The target is the transcriptional regulator TetR C-terminal Firmicutes type domain-containing protein from Leuconostoc fallax.

Target sequence: MINTDARIIQTMNKIRNTAKALMVTQPDFAMTTFLTQAGVTRGTFYKYYDNKAHLVAEVNHAIVTDLVQYTETKFQLALVIKAISEDAAFYNAALNLNSNPSFYHILMTHIHDQMLIQTQSLEEPIQQHVRYQWEVIHAGFWGIIGKWLQENMTLSQVELLEEFSEVWRVNHGAIQQTGLSLFDFSSIDSYE

Starting minibinder sequence: MTKAERIKAELDAIEAERDALEEEAKKNAKNGKPLSLILYMKLMTQGDINIYTAMYELQVEEEA

Here is the predicted structure of the unmutated complex.
């Protein structure tokens, strides 16, 4: 027996790569089109997947998992940007073309769940303020990514982050200067 | 100074700001003072660190 694990990996790679490509170029693809292009039989496909929707969900989950791994132990924003750029057509379809709405939902659900976990130890009313600010920040980040992809990544990755940092620092700086008025729970600490 | 060196200098300043906020938080905790604004400011400063770390890493690669 030539390595059974290698055969399974090759089959799963053919399935995943073919589905990923069709999800960008032909999102309403028929199963017969998929099976022909992947070079797998219907019997082989149904050994691993219940239907097209199951396959699409697994591809989207795998891509989200691959992206968010860079935020789980150490927040590695450079690797997040590189991963997006290496899959620009997929992310452009998901963020700008509305051709893969399942991906956007899965990604946003993950981000939202992580935000809840990371803020669960904060006391009210700070917890609510942080959670609302996180919504603004993440929407701004993905908006900037979407524009960058729509423009075919004309900005370098450093230039992209310079644009984002300006928005972040203006908002953060304004909050620091006026934080007393927005979060004035301890105004005595800020008399300097 | 190179562009990478300028980014690193900004990053170092932001990290010093984070360290100062950490010391203030320890003082307030020891003295029974509220922590909520300081903790929020630390969270926002960590965002700046993440962005500038990425900018630095990418700029070093570009200059190499």
């Amino acid at each position: 027996m030539i390595n059974t694990d290698a055969r399974i990996i090759q089959t799963m790679n053919k399935i995943r790569n073919t589905a990923k490509a069709l999800m960008v170029t032909q999102p309403d693809f028929a199963m017969t089109t998929f099976l022909t292009q992947a070079g797998v039989t219907r019997g082989t496909f149904y050994k691993y997947y219940d239907n097209k929707a199951h396959l699409v969900a697994e591809v989207n989950h795998a891509i989200v998992t691959d992206l968010v791994q860079y935020t789980e132990t150490k927040f590695q924003l450079a690797l997040v940007i590189k991963a997006i750029s290496e899959d620009a057509a997929f992310y452009n379809a998901a963020l700008n073309l509305n051709s893969n709405p399942s991906f956007y939902h899965i990604l946003m659900t993950h981000i939202h769940d992580q935000m809840l976990i990371q803020t669960q130890s904060l006391e009210e009313p700070i917890q609510q303020h942080v959670r609302y600010q996180w919504e603004v920040i993440h929407a701004g980040f993905w908006g900037i990514i979407g524009k960058w992809l729509q423009e075919n990544m004309t900005l370098s990755q450093v230039e992209l982050l310079e644009e984002f940092s300006e928005v972040w620092r203006v908002n953060h700086g304004a909050i620091q200067q006026t934080g007393l008025s927005l979060f004035d729970f301890s105004s005595i600490d800020s008399y300097e | 100074m190179t562009k990478a060196e300028r980014i690193k200098a900004e990053l170092d300043a932001i990290e010093a700001e984070r360290d100062a906020l950490e010391e203030e938080a320890k003082k307030n905790a020891k003295n029974g003072k509220p922590l909520s604004l300081i903790l929020y400011m630390k969270l926002m400063t960590q965002g700046d660190i993440n962005i500038y770390t990425a900018m630095y890493e990418l700029q070093v690669e570009e200059e190499a």

None of these binders has been made or tested; their structures and binding effects alike are predicted.

Does the Met41Glu variant bind the target more tightly than the starting design does?

Prediction: Yes, more tightly. In the binder's second helix, Met41 only grazes the target's Gln176, while Glu41 lightly touches both Gln176 and His172. A carboxylate may suit these polar neighbours better than methionine does, though such faint contacts are a thin explanation. The edit is carried forward.

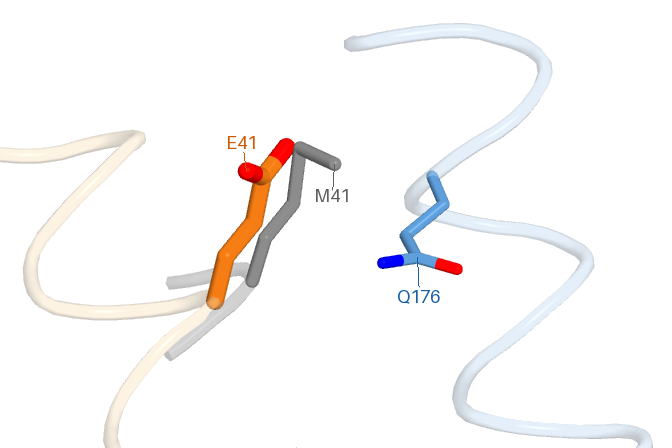
Met41Glu beside the target's Gln176, with the old side chain gray, the new one orange and the target residue blue. Here and below, any dashes link polar atoms that lie close in one sampled model; the discussion ignores those that don't recur across predictions.

Is binding diminished in the variant with Glu17Asn and Asp48Met?

Prediction: No, it is about the same as in the best design so far. Position 17, in the binder's first helix, makes no lasting target contact with either side chain. In the second helix, Asp48 hydrogen-bonds to the target's Trp168 and His172, whereas Met48 rests against Trp168 and Arg169, and the binder's Ile51 gains contact with the target's Leu77. Packing may offset the lost hydrogen bonds. Neither edit is kept.

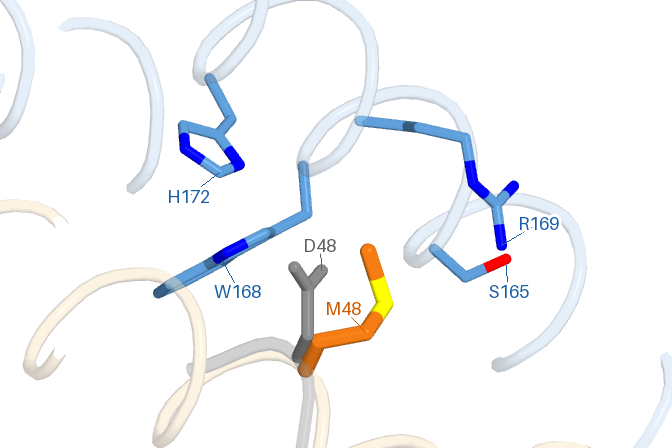
Asp48Met with the target's Ser165, Trp168, Arg169 and His172.

With Ile51Thr, is binding tightened or loosened?

Prediction: Loosened, by the look of it. Ile51, in the binder's second helix, nestles against the target's Phe164, Ser165 and Trp168. The smaller, more polar threonine retains only Ser165. Losing both aromatic partners probably outweighs the new packing between the binder's Asp48 and the target's Trp168. Isoleucine stays.

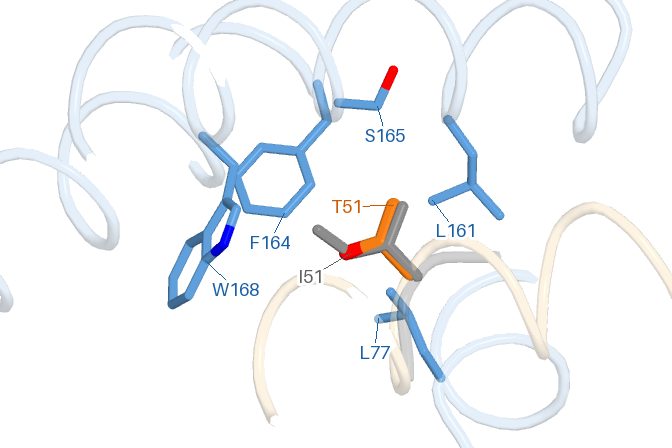
Ile51Thr among the target's Leu77, Leu161, Phe164, Ser165 and Trp168.

Do Lys3Thr and Leu58Tyr together help or hurt?

Prediction: They hurt badly. In the best design so far, first-helix Lys3 forms a salt bridge with the target's Glu162, and second-helix Leu58 lies against the target's Ala78, Lys82 and Gln157. The variant cannot be placed reliably on the target, so its contacts are unknown. The lost charge, the bulkier ring or both could be responsible. Both edits are dropped.

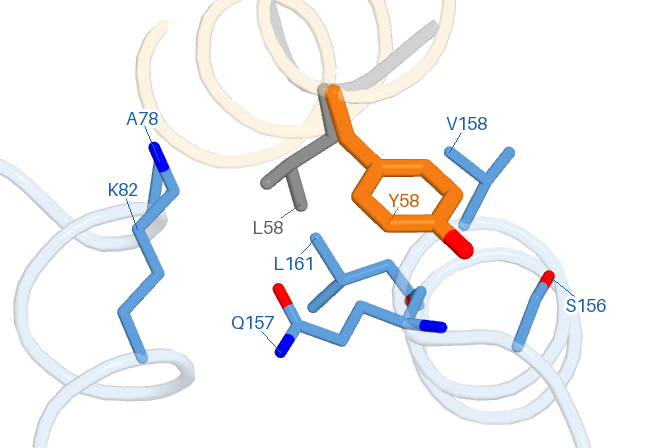
Leu58Tyr, laid onto the earlier design's pose, near the target's Ala78, Lys82 and Gln157.

Does the variant with Lys3His and Asn50Val bind more tightly than the best design so far?

Prediction: No, about as tightly. The binder's His3 forms a hydrogen bond with the target's Glu162 in place of the salt bridge. In the second helix, Val50 keeps asparagine's contact with the target's Phe75 and adds Leu77. A hydrophobic gain may balance an electrostatic loss, or both may be unimportant. Neither edit is adopted.

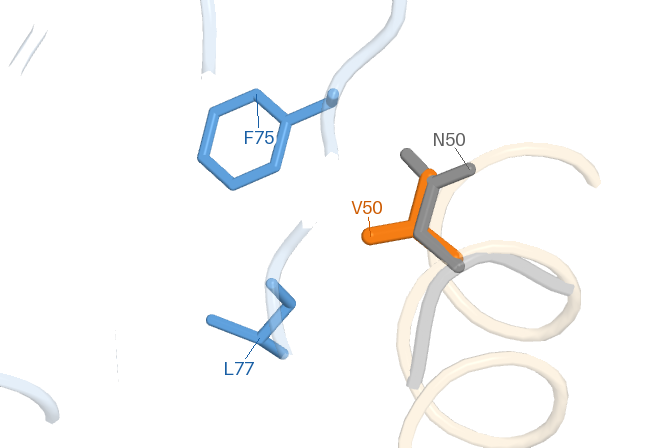
Asn50Val beside the target's Phe75 and Leu77.

Is binding diminished in the variant with Ser36Asp and Leu58Trp?

Prediction: Yes, greatly diminished. Ser36, early in the binder's second helix, ordinarily touches the target's Ile126, but this variant has no dependable bound arrangement. A charge may be unwelcome beside isoleucine, and tryptophan may crowd the space leucine occupies by the target's Ala78. Both aromatic replacements of the binder's Leu58 accompany large setbacks, though neither is tried alone. The pair is discarded.

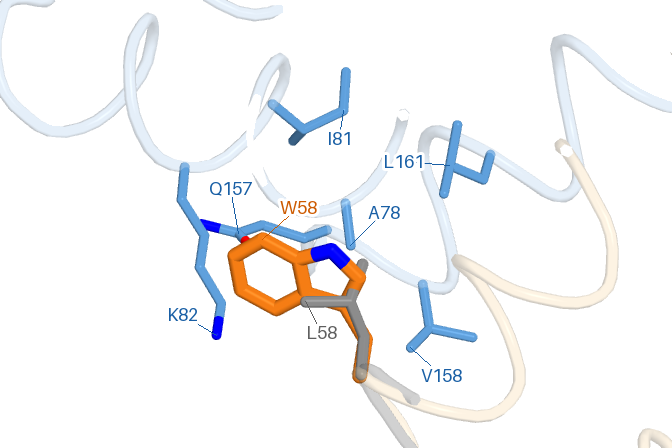
Leu58Trp, laid onto the earlier design's pose, near the target's Ala78, Lys82 and Gln157.

With Asp48Met alone, is binding tightened or loosened?

Prediction: Seemingly neither. The binder again trades hydrogen bonds to the target's Trp168 and His172 for packing against Trp168 and Arg169. With no second edit involved, this suggests that the two ways of meeting this surface are worth about the same. The best design so far keeps Asp48.

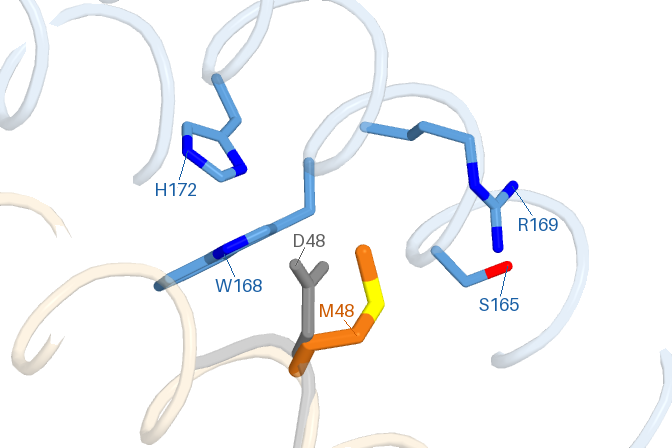
Asp48Met near the target's Ser165, Trp168, Arg169 and His172.

Do Asn50Phe and Glu61Tyr together help or hurt?

Prediction: They hurt severely. The binder's Asn50 sits against the target's Phe75, and Glu61, late in the binder's second helix, forms a salt bridge with the target's Lys82. Tyrosine cannot supply that charge, and phenylalanine may be too large where valine seems tolerated. The variant's placement is too uncertain to support either explanation over the other. Neither edit is retained.

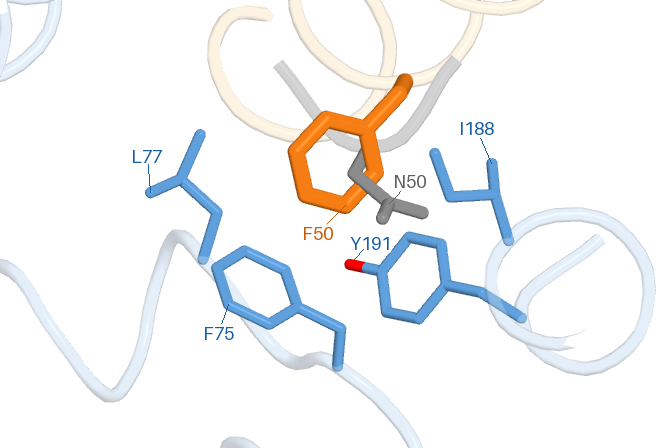
Asn50Phe with the target's Phe75, Leu77, Ile188 and Tyr191.

Does the Ile38Val variant bind more tightly than the best design so far?

Prediction: No, about as tightly. Neither side chain at this second-helix position stays in contact with the target, so removing one carbon presumably leaves the interface undisturbed. The edit is not carried forward.

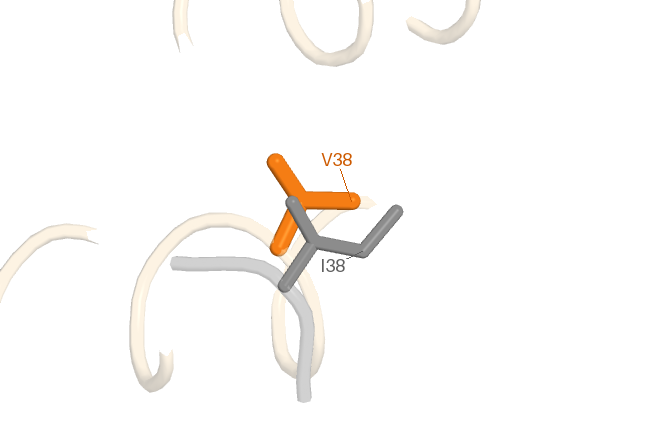
Ile38Val, with no target residue close enough to be drawn.

Is binding diminished in the Ser36Ala variant?

Prediction: Yes, diminished. The binder's Ser36 leans on the target's Ile126, which alanine hardly reaches. The hydroxyl may provide a close fit or useful polarity near the start of the helix. Serine stays.

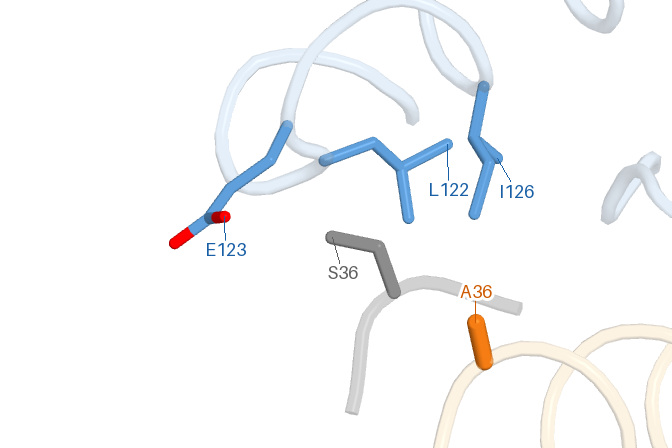
Ser36Ala near the target's Leu122, Glu123 and Ile126.

With Asp48Glu and Asn50Asp, is binding tightened or loosened?

Prediction: Tightened, by the look of it. The binder's Glu48 lies against the target's Trp168, giving up aspartate's hydrogen bonds to Trp168 and His172. The binder's Asp50 touches the target's Phe75, just as asparagine does. Glutamate's extra methylene may allow better packing while preserving the charge, but the contacts do not reveal which edit matters. Both are carried forward.

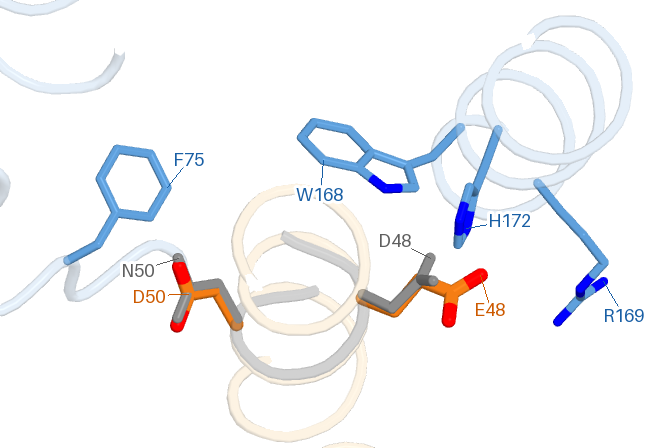
Asp48Glu and Asn50Asp with the target's Phe75, Trp168, Arg169 and His172.

Do Gly47Met and Glu48Thr together help or hurt?

Prediction: They hurt a great deal. Gly47, in the binder's second helix, only brushes the target's Trp168, while Met47 presses against Trp134 and Trp168. The binder's Thr48 swaps packing for a hydrogen bond to that same Trp168, and its Tyr40 gains contact with the target's Ile126. However, the backbone hydrogen bond from the binder's Met44 to the target's Trp168 disappears. Added bulk may disturb a close fit, although threonine could also be responsible. Both edits are dropped.

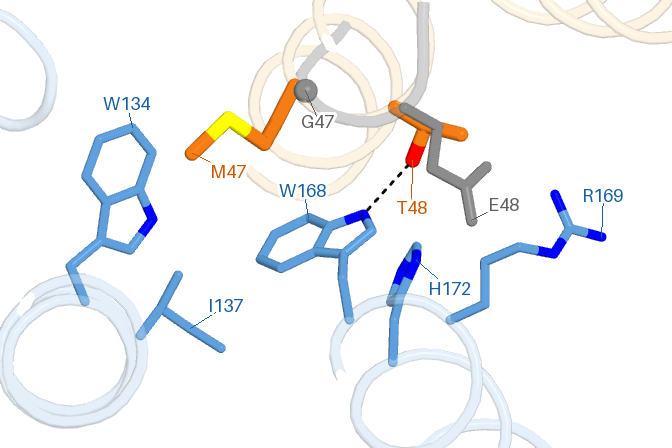
Gly47Met and Glu48Thr near the target's Trp134, Trp168, Arg169 and His172.

Does the Ser36Lys variant bind more tightly than the best design so far?

Prediction: No, far less tightly. Lysine touches the target's Ile126 as serine does, so the contacts do not explain the loss. Together with the alanine result, it suggests that this position prefers a side chain both small and polar. Serine is retained.

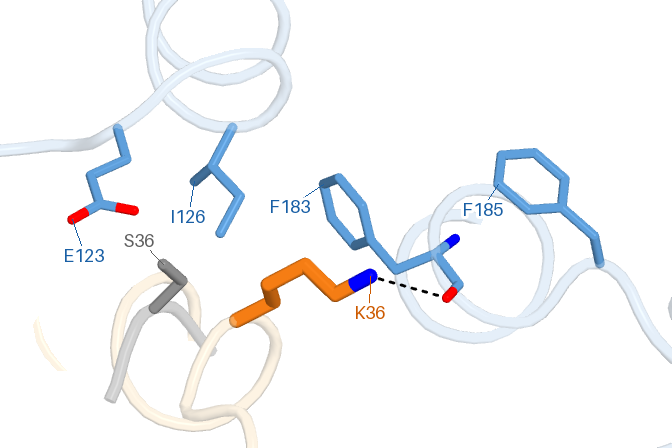
Ser36Lys with the target's Glu123, Ile126, Phe183 and Phe185.

Is binding diminished in the variant with Ser36Ile and Ile51Met?

Prediction: Yes, sharply diminished. In the best design so far, Ser36 meets the target's Ile126, and Ile51 fits among the target's Leu77, Phe164, Ser165 and Trp168. No trustworthy arrangement emerges for the variant. Both binder positions are sensitive to single edits, so either the bulkier residue at 36 or the longer, unbranched one at 51 could spoil the fit. Neither is kept.

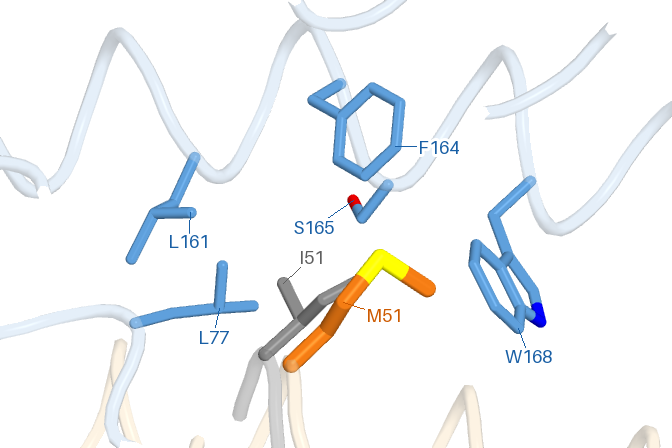
Ile51Met, laid onto the earlier design's pose, among the target's Leu77, Phe164, Ser165 and Trp168.

With Glu48Gln, is binding tightened or loosened?

Prediction: Loosened, it appears. Both side chains rest on the target's Trp168 and are similar in shape, which points to charge, perhaps an attraction to the target's nearby Arg169. Since neutral methionine matches aspartate here, the benefit may require glutamate's reach as well. The binder keeps Glu48.

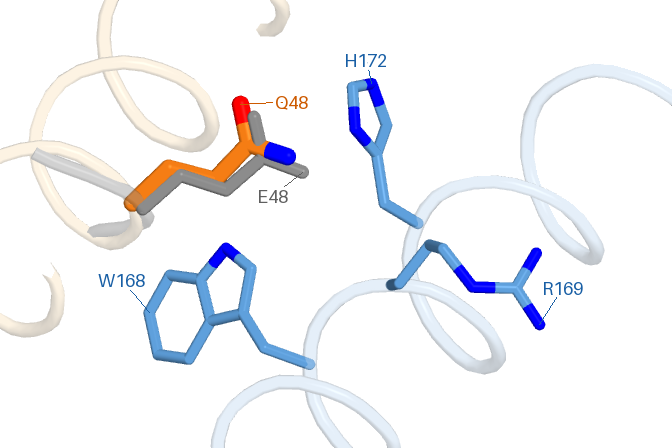
Glu48Gln beside the target's Trp168, Arg169 and His172.

Do Pro34Ser and Tyr52Phe together help or hurt?

Prediction: They help. In the binder's loop, Pro34 just skims the target's Asp189, whereas Ser34 hydrogen-bonds to the target's Glu123. In the second helix, Phe52 exchanges tyrosine's hydrogen bond to the target's Arg169 for packing against Ser165 and Arg169. Removing the hydroxyl may free that arginine, which now forms a salt bridge with the binder's Glu10. The binder's Ser36 and Met44 also gain contact with the target's Glu123 and Trp134, respectively. Neither edit can be credited alone, and both are kept.

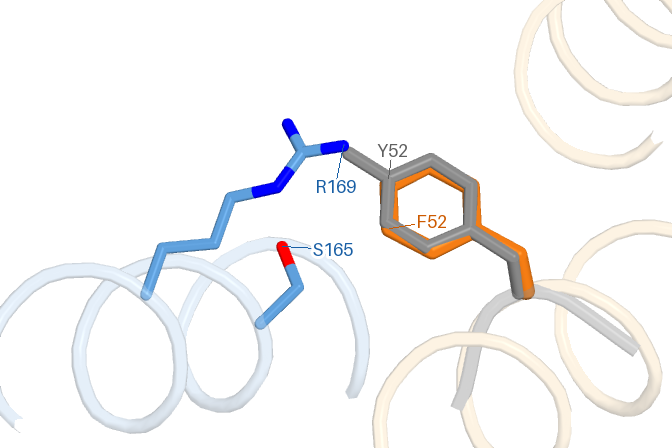
Tyr52Phe beside the target's Ser165 and Arg169.

The best design overall carries Pro34Ser, Met41Glu, Asp48Glu, Asn50Asp and Tyr52Phe. It is predicted to bind far better than the starting design, with a confidently modelled interface.

Final sequence: MTKAERIKAELDAIEAERDALEEEAKKNAKNGKSLSLILYEKLMTQGEIDIFTAMYELQVEEEA

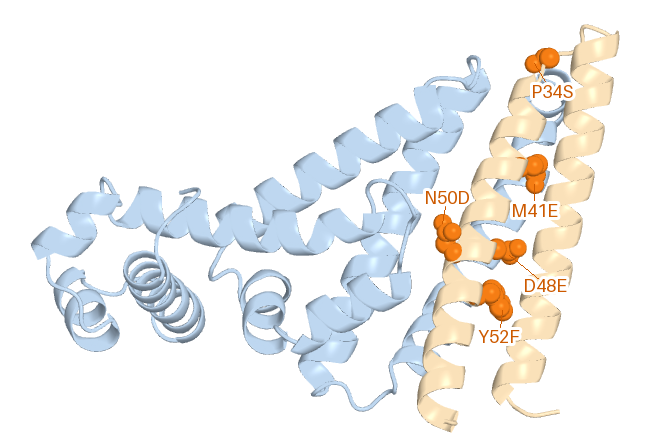
The final complex, with the target pale blue, the binder pale orange and the side chains that differ from the start as orange spheres.

The predictions favor a hydrophobic face along the binder's second helix. At its centre, Ile51 meets the target's Leu77, Phe164 and Trp168, while the binder's Met44 engages that tryptophan through both packing and a backbone hydrogen bond. The binder's Leu37, Tyr40, Phe52, Ala54, Met55 and Leu58 extend this face.

Around it, they favor matched polar partners. The binder's Glu10 and Glu48 pair with the target's Arg169, and its Glu41 hydrogen-bonds to the target's His172 and Gln176. Its Lys3 and Glu61 pair with the target's Glu162 and Lys82, respectively. Serines at 34 and 36 meet the target's Glu123, and a compact residue at 50 suits the target's Phe75.

The predictions argue against alanine or lysine at binder position 36, glutamine at 48 and threonine at 51. Aromatic residues at 50, 58 or 61 and added bulk at 47 also look risky, though that evidence comes only from paired edits.